The target is an archaeal tRNA (guanine(10)-N(2))-dimethyltransferase, an enzyme that methylates a guanine in transfer RNA; the sequence used here may be one domain of it. The site was a surface of loops, helices and strands, with hydrophobic and glycine-rich patches bordered by charged side chains. None of these binders was made or assayed, so every structure and outcome is computed rather than measured.

Target sequence: MKNKTRKLLLAAGENIELAKKEVRAVAEDSSEGEMLILKNRLIISGSKISYPERLGLVHEISKQVEKIDEPENCGAEYTIDGRYAVEARILEGDRDPKKVETGIGEALSNRKNSVDLDNPDTLIKAYVLEDEIILGRLEQEIDRGKFNQRKNQNRPFSSPVSLDPKLARTLVNLSGVKPGERLLDPFCGTGGILIEAGLCGVGVVGTDIDQEMVKGCRENLEQYGIINHDIRQESAEKAPEAFDKEFDAIVTDLPYGRSSKKTKDIVEKFMNSIEAYDCRKVIMWNKDTLDGRNPDFSIDVHSSLTRYIYIID

Starting binder, a 67-residue minibinder: MDIDEIIEFLKYVMRQILKQYYVVQQAIDYSKPGSPSRKYYKRLADRLKRLFKRAKRLLERYKRRRR

Backbone model:
């Protein structure tokens, strides 16, 4: 389709289907029919991606410029002026990435351009699959190292059970919440989910029954410069009323207890309390059923534990 | 404008400030360290923080008057 711009998103980590769900949740037309195509770890979108820099499970985003079967066939419909470089990513098969890069670089060479590996004006990403090579012009790399900087051990107030920042960011994105909207975490703990939401320009509200967690959460939010927050000591089932029902999404990581009946009662009361609200809920838990629902996704996390993600509309 | 309308207007203003703040933070991240552009965007971010805090204080004041 010559007038449509396709975006190429390279999935990060082992959870490729979750990366696709994350991208779908922030795609402009995700509810109305633009398909996301998955080829190995390459996500292809016909829709604009809102706020691509906030994605937690994506390395980079490119604009698709050409599809070819061999490197020497490059350049039939795409030319470059100025300095350029080519980087190949072998997704399928056993092609030599240097030979692919050299072949594409030679095919794109003309009087108006030159290769510059250090300071290119244009970086071409060659995503190599079994039967084709998909070429993209790099638009943005996502700095995933910043997630490591926000890990639990680097926070002013830490907890041994803190959620990984990349996963917290993914849960925020799965909610579809936009900058300027509000997100409630009624089991906020030290604020892992709220930190990632706040860094996306989302107003954050949260509760925890432990006042030390509330104080720690506030300190963490202030450390990361999150300007719109309201954190209170309150039970989860009362959190919506505490914030006058003014929120656009609920995103939370439910408490897990071994065979504790008290934990089951807390979760049941919470689930009953949110049933009346139309906002999207993104809930993570260590159990594979929640209020009679099956999970939308499962992931393995630290210490051989499986986590389950529930997306409820 | 009555109190309820003022409250809704302040909420709207606060949402727009947060949207602008996010855009400005991305501009900071994209800019080169030490550049005049980065310094400009950082100053703009600080101004947006101050405007947000002022709007939040006003909102809380009007919410108290409504009660």
């Amino acid at each position: 389709m010559k007038n449509k711009t396709r975006k190429l998103l390279l999935a990060a980590g082992e959870n490729i289907e979750l990366a696709k769900k994350e991208v779908r949740a922030v795609a402009e037309d995700s509810s109305e029919g633009e398909m996301l195509i998955l080829k190995n770890r390459l996500i292809i979108s016909g829709s604009k991606i809102s706020y691509p820099e906030r994605l937690g499970l994506v390395h980079e985003i490119s604009k698709q410029v050409e599809k070819i079967d061999e490197p020497e066939n490059c350049g039939a419909e795409y030319t470059i002026d100025g300095r350029y470089a080519v980087e190949a990513r072998i997704l399928e098969g056993d092609r030599d990435p240097k030979k692919v890069e050299t072949g594409i670089g030679e095919a794109l060479s003309n009087r108006k351009n030159s290769v510059d590996l250090d300071n290119p004006d244009t970086l071409i990403k060659a995503y190599v699959l079994e039967d084709e090579i998909i070429l993209g012009r790099l638009e943005q790399e996502i700095d995933r190292g910043k997630f490591n900087q926000r890990k639990n051990q680097n926070r002013p107030f830490s907890s041994p059970v803190s959620l990984d920042p990349k996963l917290a960011r993914t849960l925020v994105n799965l909610s579809g919440v936009k900058p300027g909207e509000r997100l409630l975490d009624p089991f906020c703990g030290t604020g892992g989910i709220l930190i990632e939401a706040g860094l996306c320009g989302v107003g954050v509200v949260g509760t925890d029954i432990d006042q030390e967690m509330v104080k720690g959460c506030r300190e963490n939010l202030e450390q990361y410069g999150i300007i719109n927050h309201d954190i209170r000591q309150e039970s989860a089932e009362k959190a919506p009323e505490a914030f006058d029902k003014e929120f656009d999404a609920i995103v939370t990581d439910l408490p897990y207890g071994r065979s504790s009946k008290k934990t089951k009662d807390i979760v049941e009361k919470f689930m009953n309390s949110i049933e009346a609200y139309d906002c999207r809920k993104v809930i993570m838990w260590n159990k594979d059923t929640l209020d009679g629902r099956n999970p939308d996704f499962s992931i393995d996390v630290h210490s051989s534990l499986t986590r389950y993600i529930y997306i409820i509309d | 404008m009555d109190i309820d309308e003022i409250i809704e207007f302040l909420k709207y203003v606060m949402r727009q400030i947060l949207k602008q703040y996010y855009v400005v933070q991305q501009a900071i991240d994209y800019s080169k360290p030490g550049s005049p552009s980065r310094k400009y965007y950082k100053r703009l971010a600080d101004r947006l923080k101050r405007l947000f805090k002022r709007a939040k204080r006003l909102l809380e004041r009007y919410k108290r008057r409504r009660r």

In the starting model, the binder's first helix supplied most of the interface. Its Y22 lay against target P179, L199, C200 and G201 and hydrogen-bonded to E53, while its L18 rested on target G180, I227 and N228. From the second helix, binder K49 and F52 also met target I227. Salt bridges joined binder K11 to target E246, binder K63 to D244 and E246, and binder D29 to K146.

Consider Y22H+F52H+K63G. Relative to the starting design, the predicted affinity of this variant was sharply lowered, and it could not be placed reliably on the target. The swaps shortened the ring that reached target E53, put a more polar ring where F52 had covered target I227 and N228, and removed the lysine that paired with target D244 and E246. Glycine also tends to destabilize helices. Any of these could have contributed, and the starting design remained the running best.

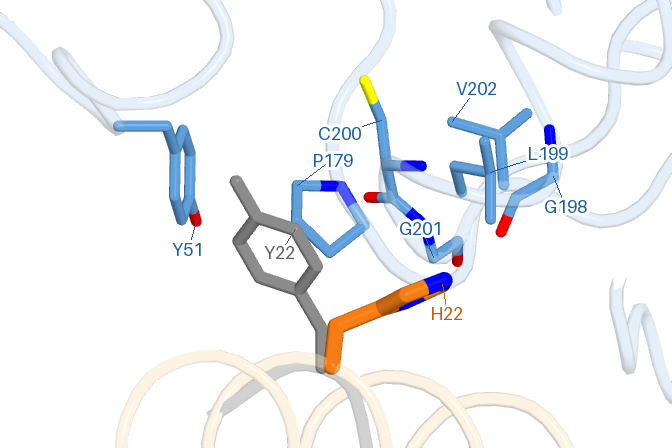
Y22H laid onto the earlier design's pose near target Y51, P179 and L199 to V202, with the old side chain gray, the new one orange and target residues blue. In every panel, a dashed line is a polar contact in that particular model; the text goes by what most predictions agree on, which may be fewer bonds.

Our calculations indicated that Y30Q favored complex formation. Neither tyrosine nor glutamine at this position in the first helix made a lasting contact with the target, so the contacts did not explain the gain. Glutamine's greater helical tendency may have helped. Y30Q was carried forward.

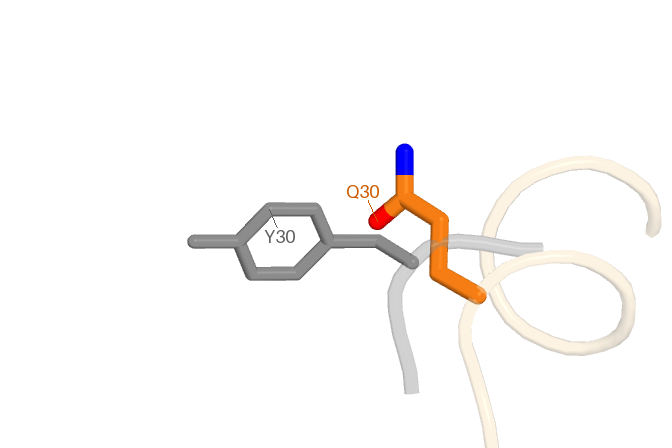
Y30Q, with no target residue close enough to be drawn.

Computed for R15N: weaker binding than the running best. The arginine, in the first helix, had only grazed target G180, yet the variant had no dependable bound position. So slight a contact hardly accounted for the loss; asparagine's poor fit to helices or the missing positive charge may have mattered. R15 stayed.

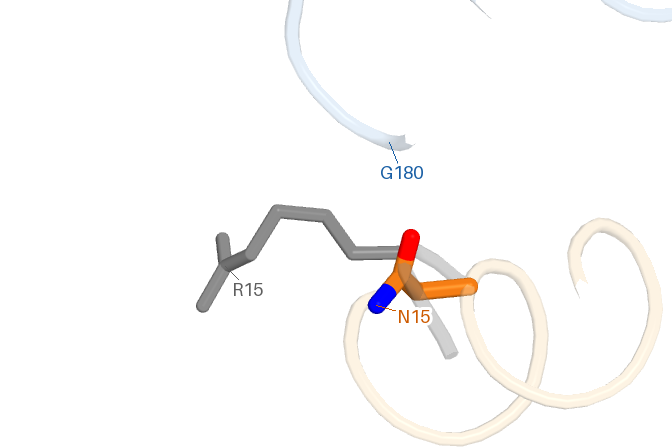
R15N beside target G180.

The binder was altered by Y22D, and its predicted grip was greatly loosened. The tyrosine had covered target P179, L199, C200 and G201 while hydrogen-bonding to E53; with aspartate, no binding mode could be trusted. A short carboxylate would probably leave that surface uncovered and could repel target E53. The swap was dropped.

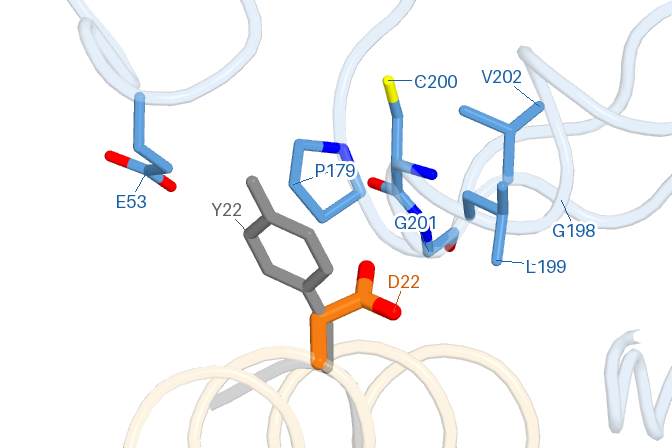
Y22D laid onto the earlier design's pose, near target E53, P179 and G198 to V202.

Consider Y22M. Predicted affinity fell far below that of the running best, and the placement was again uncertain. Methionine is hydrophobic and uncharged, so charge repulsion could not be the whole story at this position. Both it and aspartate lack the flat ring and the hydroxyl, suggesting that the target needed tyrosine's shape, its bond to E53, or both. Y22 was retained.

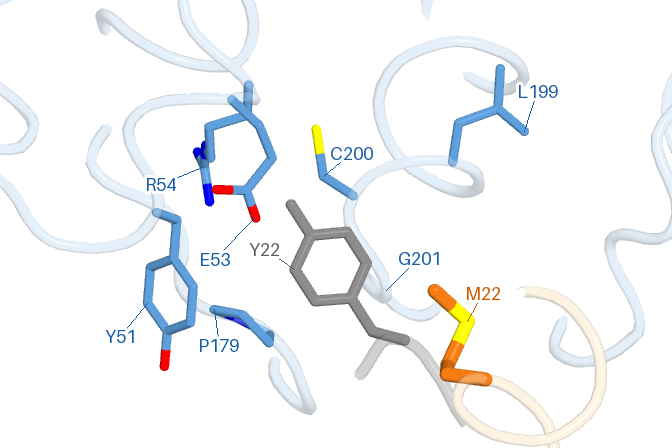
Y22M among target Y51, E53, R54, P179 and L199 to G201.

Our calculations indicated that Y22Q+Q26E+K63H strongly disfavored complex formation, leaving no credible docked arrangement. Besides losing the tyrosine, the variant put an acid at binder position 26, which had brushed target E53 and L199, and gave up the lysine paired with target E246. The result agreed with the other Y22 swaps, though the separate costs were unknown. None was kept.

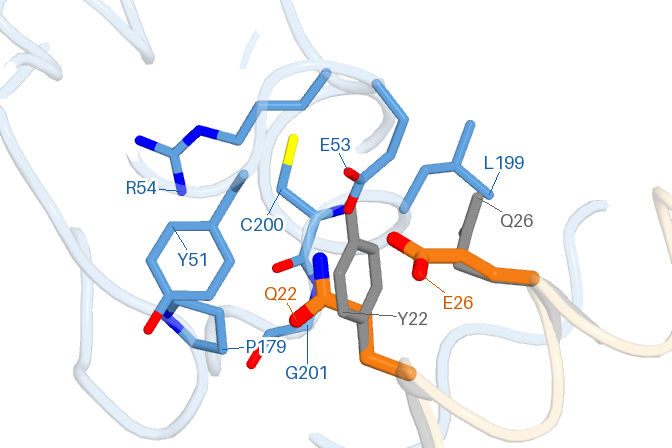
Y22Q and Q26E laid onto the earlier design's pose, near target Y51, E53, R54, P179 and L199 to G201.

Computed for R15Y: much weaker binding, with no well-defined position on the target. The arginine's glancing contact with target G180 again explained little. A small amide and a bulky ring had both fared worse, perhaps because a long, flexible, positive side chain suited a site with acidic residues nearby. The running best stood.

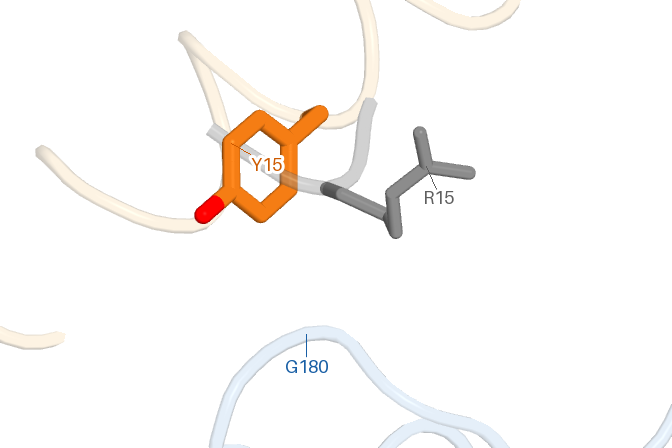
R15Y beside target G180.

The binder was altered by K11Q+L18F+K49R. Its modelled grip was loosened considerably, and where it sat became unclear. K11Q removed the charge that paired with target E246, and K49R enlarged a side chain resting on target I227. L18F put a rigid ring where leucine had fitted against target G180, G201, V202, I227 and N228. Crowding there was plausible but could not be separated from the other changes, and all were discarded.

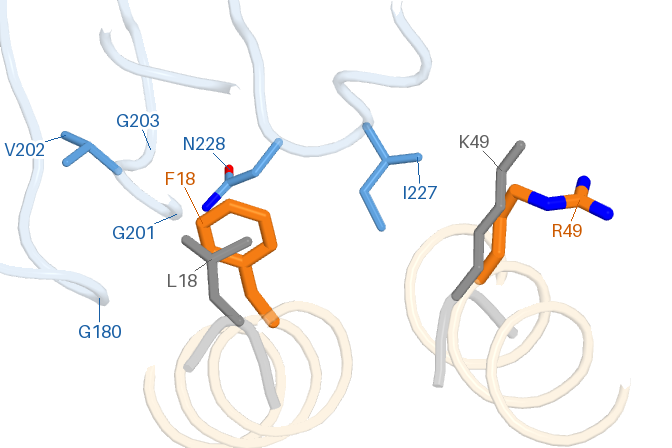
L18F and K49R near target G180, G201 to G203, I227 and N228.

Consider L18I. Against the running best, predicted affinity was lowered. Isoleucine kept the contacts with target G201, I227 and N228 but lost those with G180 and V202. Branching nearer the backbone apparently covered this surface less well while offering no new interaction in return. The swap was not adopted.

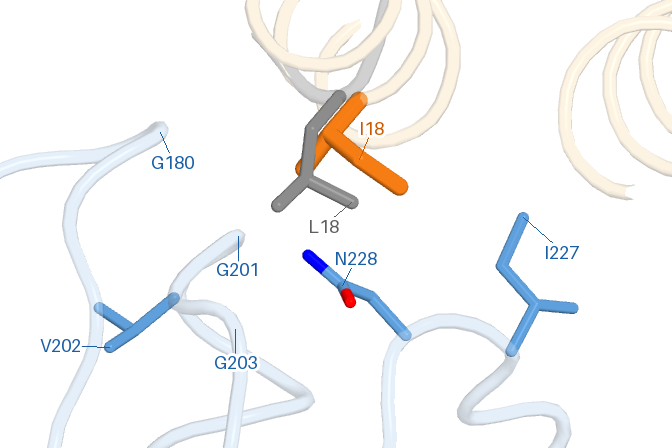
L18I against target G180, G201 to G203, I227 and N228.

Our calculations indicated that K19I+Y21V+K49F disfavored complex formation. Binder I19 still met target P179, F49 still met target I227, and Y22 gained a contact with target Y51. V21, however, no longer held on to the target, whereas the tyrosine had lain on I227 and hydrogen-bonded to the backbone of G225. Either that loss or the removal of two positive charges could have been responsible. The variant was set aside.

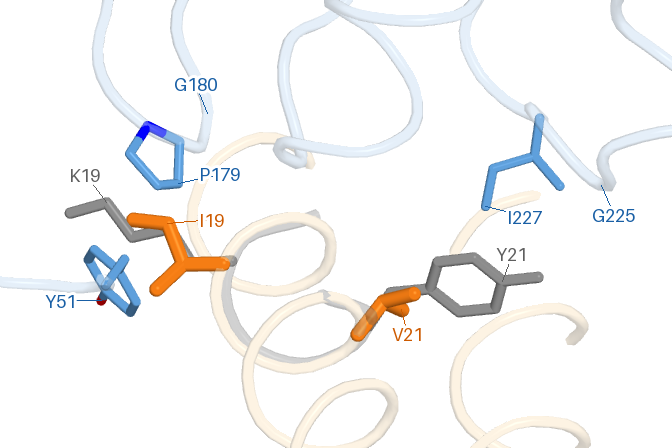
K19I and Y21V near target Y51, P179, G180, G225 and I227.

Computed for F9L: essentially unaltered binding. Neither side chain at this position in the first helix engaged the target steadily, and exchanging one hydrophobic residue for another seemed to be tolerated. The running best kept F9.

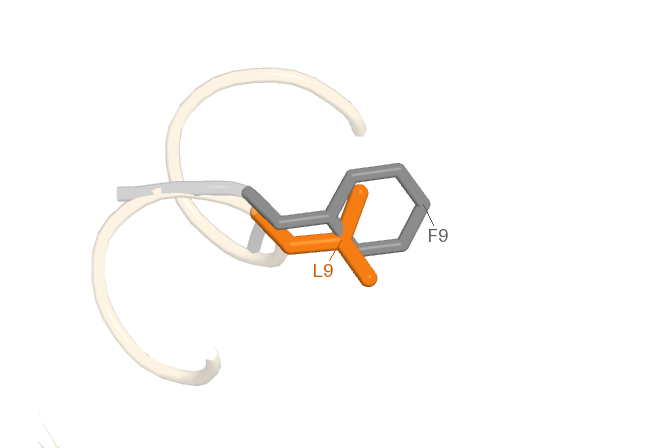
F9L, with no target residue close enough to be drawn.

The binder was altered by L18T, and its predicted grip was tightened substantially. Threonine gave up leucine's broad contact with target G180, G201, V202 and I227, but stayed against N228 and formed a hydrogen bond to it. The gain came even though binder Y21 lost its bond to the target G225 backbone and binder K63 lost its salt bridge to E246. A well-placed polar partner for target N228 appeared to be worth more than hydrophobic coverage. L18T joined Y30Q in the running best.

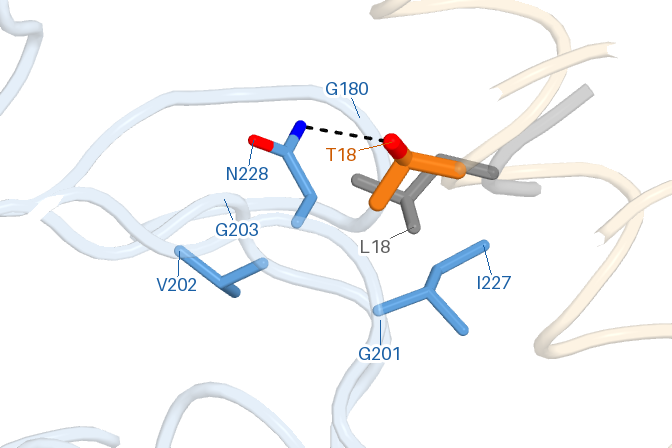
L18T against target G180, G201 to G203, I227 and N228.

Consider T18V. Relative to the new running best, predicted affinity dropped steeply. Valine is nearly threonine's shape, with a methyl in place of the hydroxyl. It touched target G201, I227 and N228, and binder K19 gained a contact with target G180, but the hydrogen bond to N228 was gone. This comparison pointed to the hydroxyl, rather than small size, as threonine's advantage. T18 stayed.

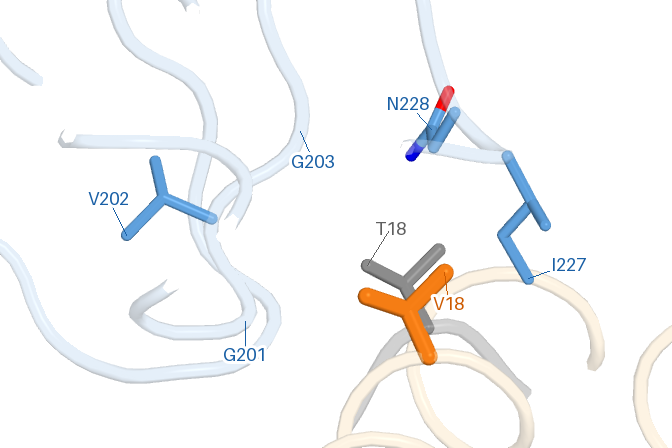
T18V against target G201 to G203, I227 and N228.

Our calculations indicated that K19D strongly disfavored complex formation. The lysine, in the first helix, had leaned on target P179, which the shorter aspartate scarcely reached. Lost packing, the reversed charge and aspartate's low helical tendency could each have played a part. K19 was retained.

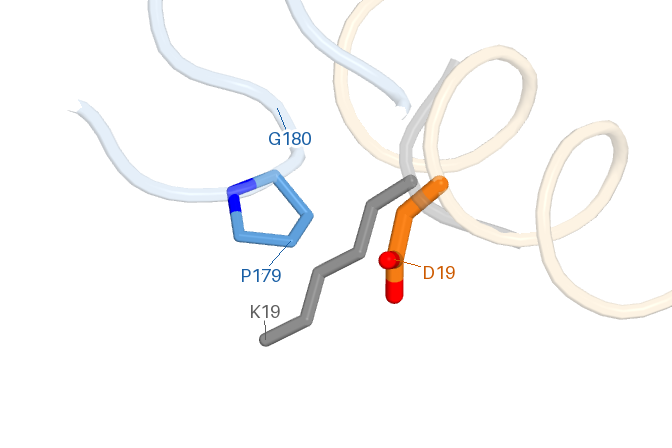
K19D beside target P179 and G180.

Computed for D2T+Y21H+D29E: tighter binding. Binder position 2, in a loop, had no stable target contact before or after. H21 rested on target I227 as the tyrosine had, and E29, like the aspartate, only skimmed target K146. The contacts offered no explanation, and no single swap could be credited. All three were carried forward.

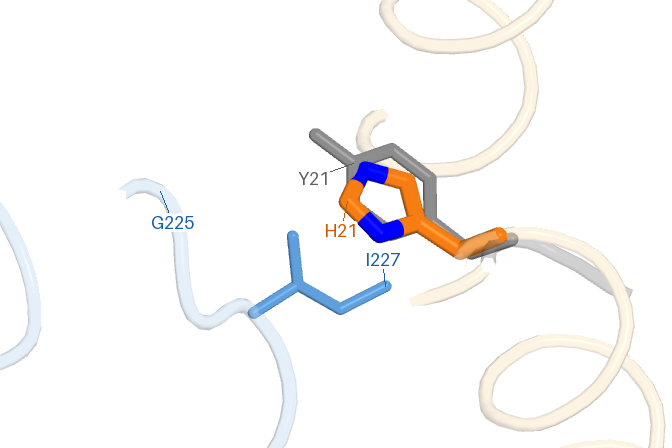
Y21H beside target G225 and I227.

The overall best design was therefore D2T+L18T+Y21H+D29E+Y30Q, predicted to bind far better than the start and modelled with a confident interface.

Final binder: MTIDEIIEFLKYVMRQITKQHYVVQQAIEQSKPGSPSRKYYKRLADRLKRLFKRAKRLLERYKRRRR

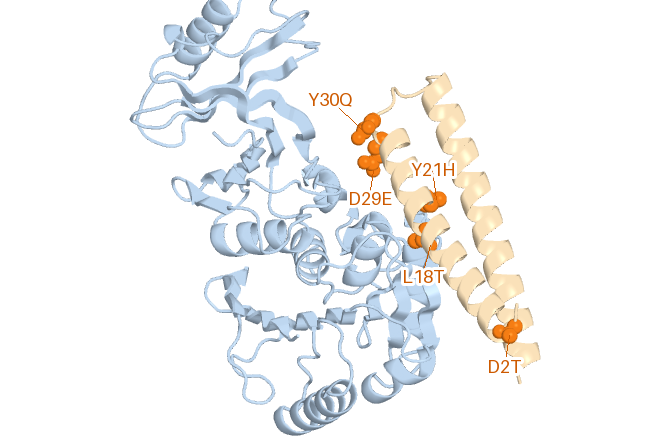
The whole final complex, with the target pale blue, the binder pale orange and the side chains that differ from the start as orange spheres.

The predictions favored an interface built on two binder positions that each combined packing with a hydrogen bond. Position 22 needed tyrosine, lying on target Y51, P179 and L199 to G201 and bonding to E53; every variant that replaced it fared far worse. Position 18 did best with threonine, set against target G201 and bonded to N228, and worse with the purely hydrophobic residues tried.

Around these, the predictions favored keeping binder R15 by target G180 and a long side chain, such as K19, on target P179. Asparagine or tyrosine at 15 and aspartate at 19 were changes to avoid. A ring at binder position 21, together with K49 and F52, covered target I227, while binder K11 and K63 paired with target E246 and D244. Those five positions were changed only in combinations, so their individual worth remained uncertain. Binder E8 ended up close to the like-charged target E246, a possible repulsion that was never tested.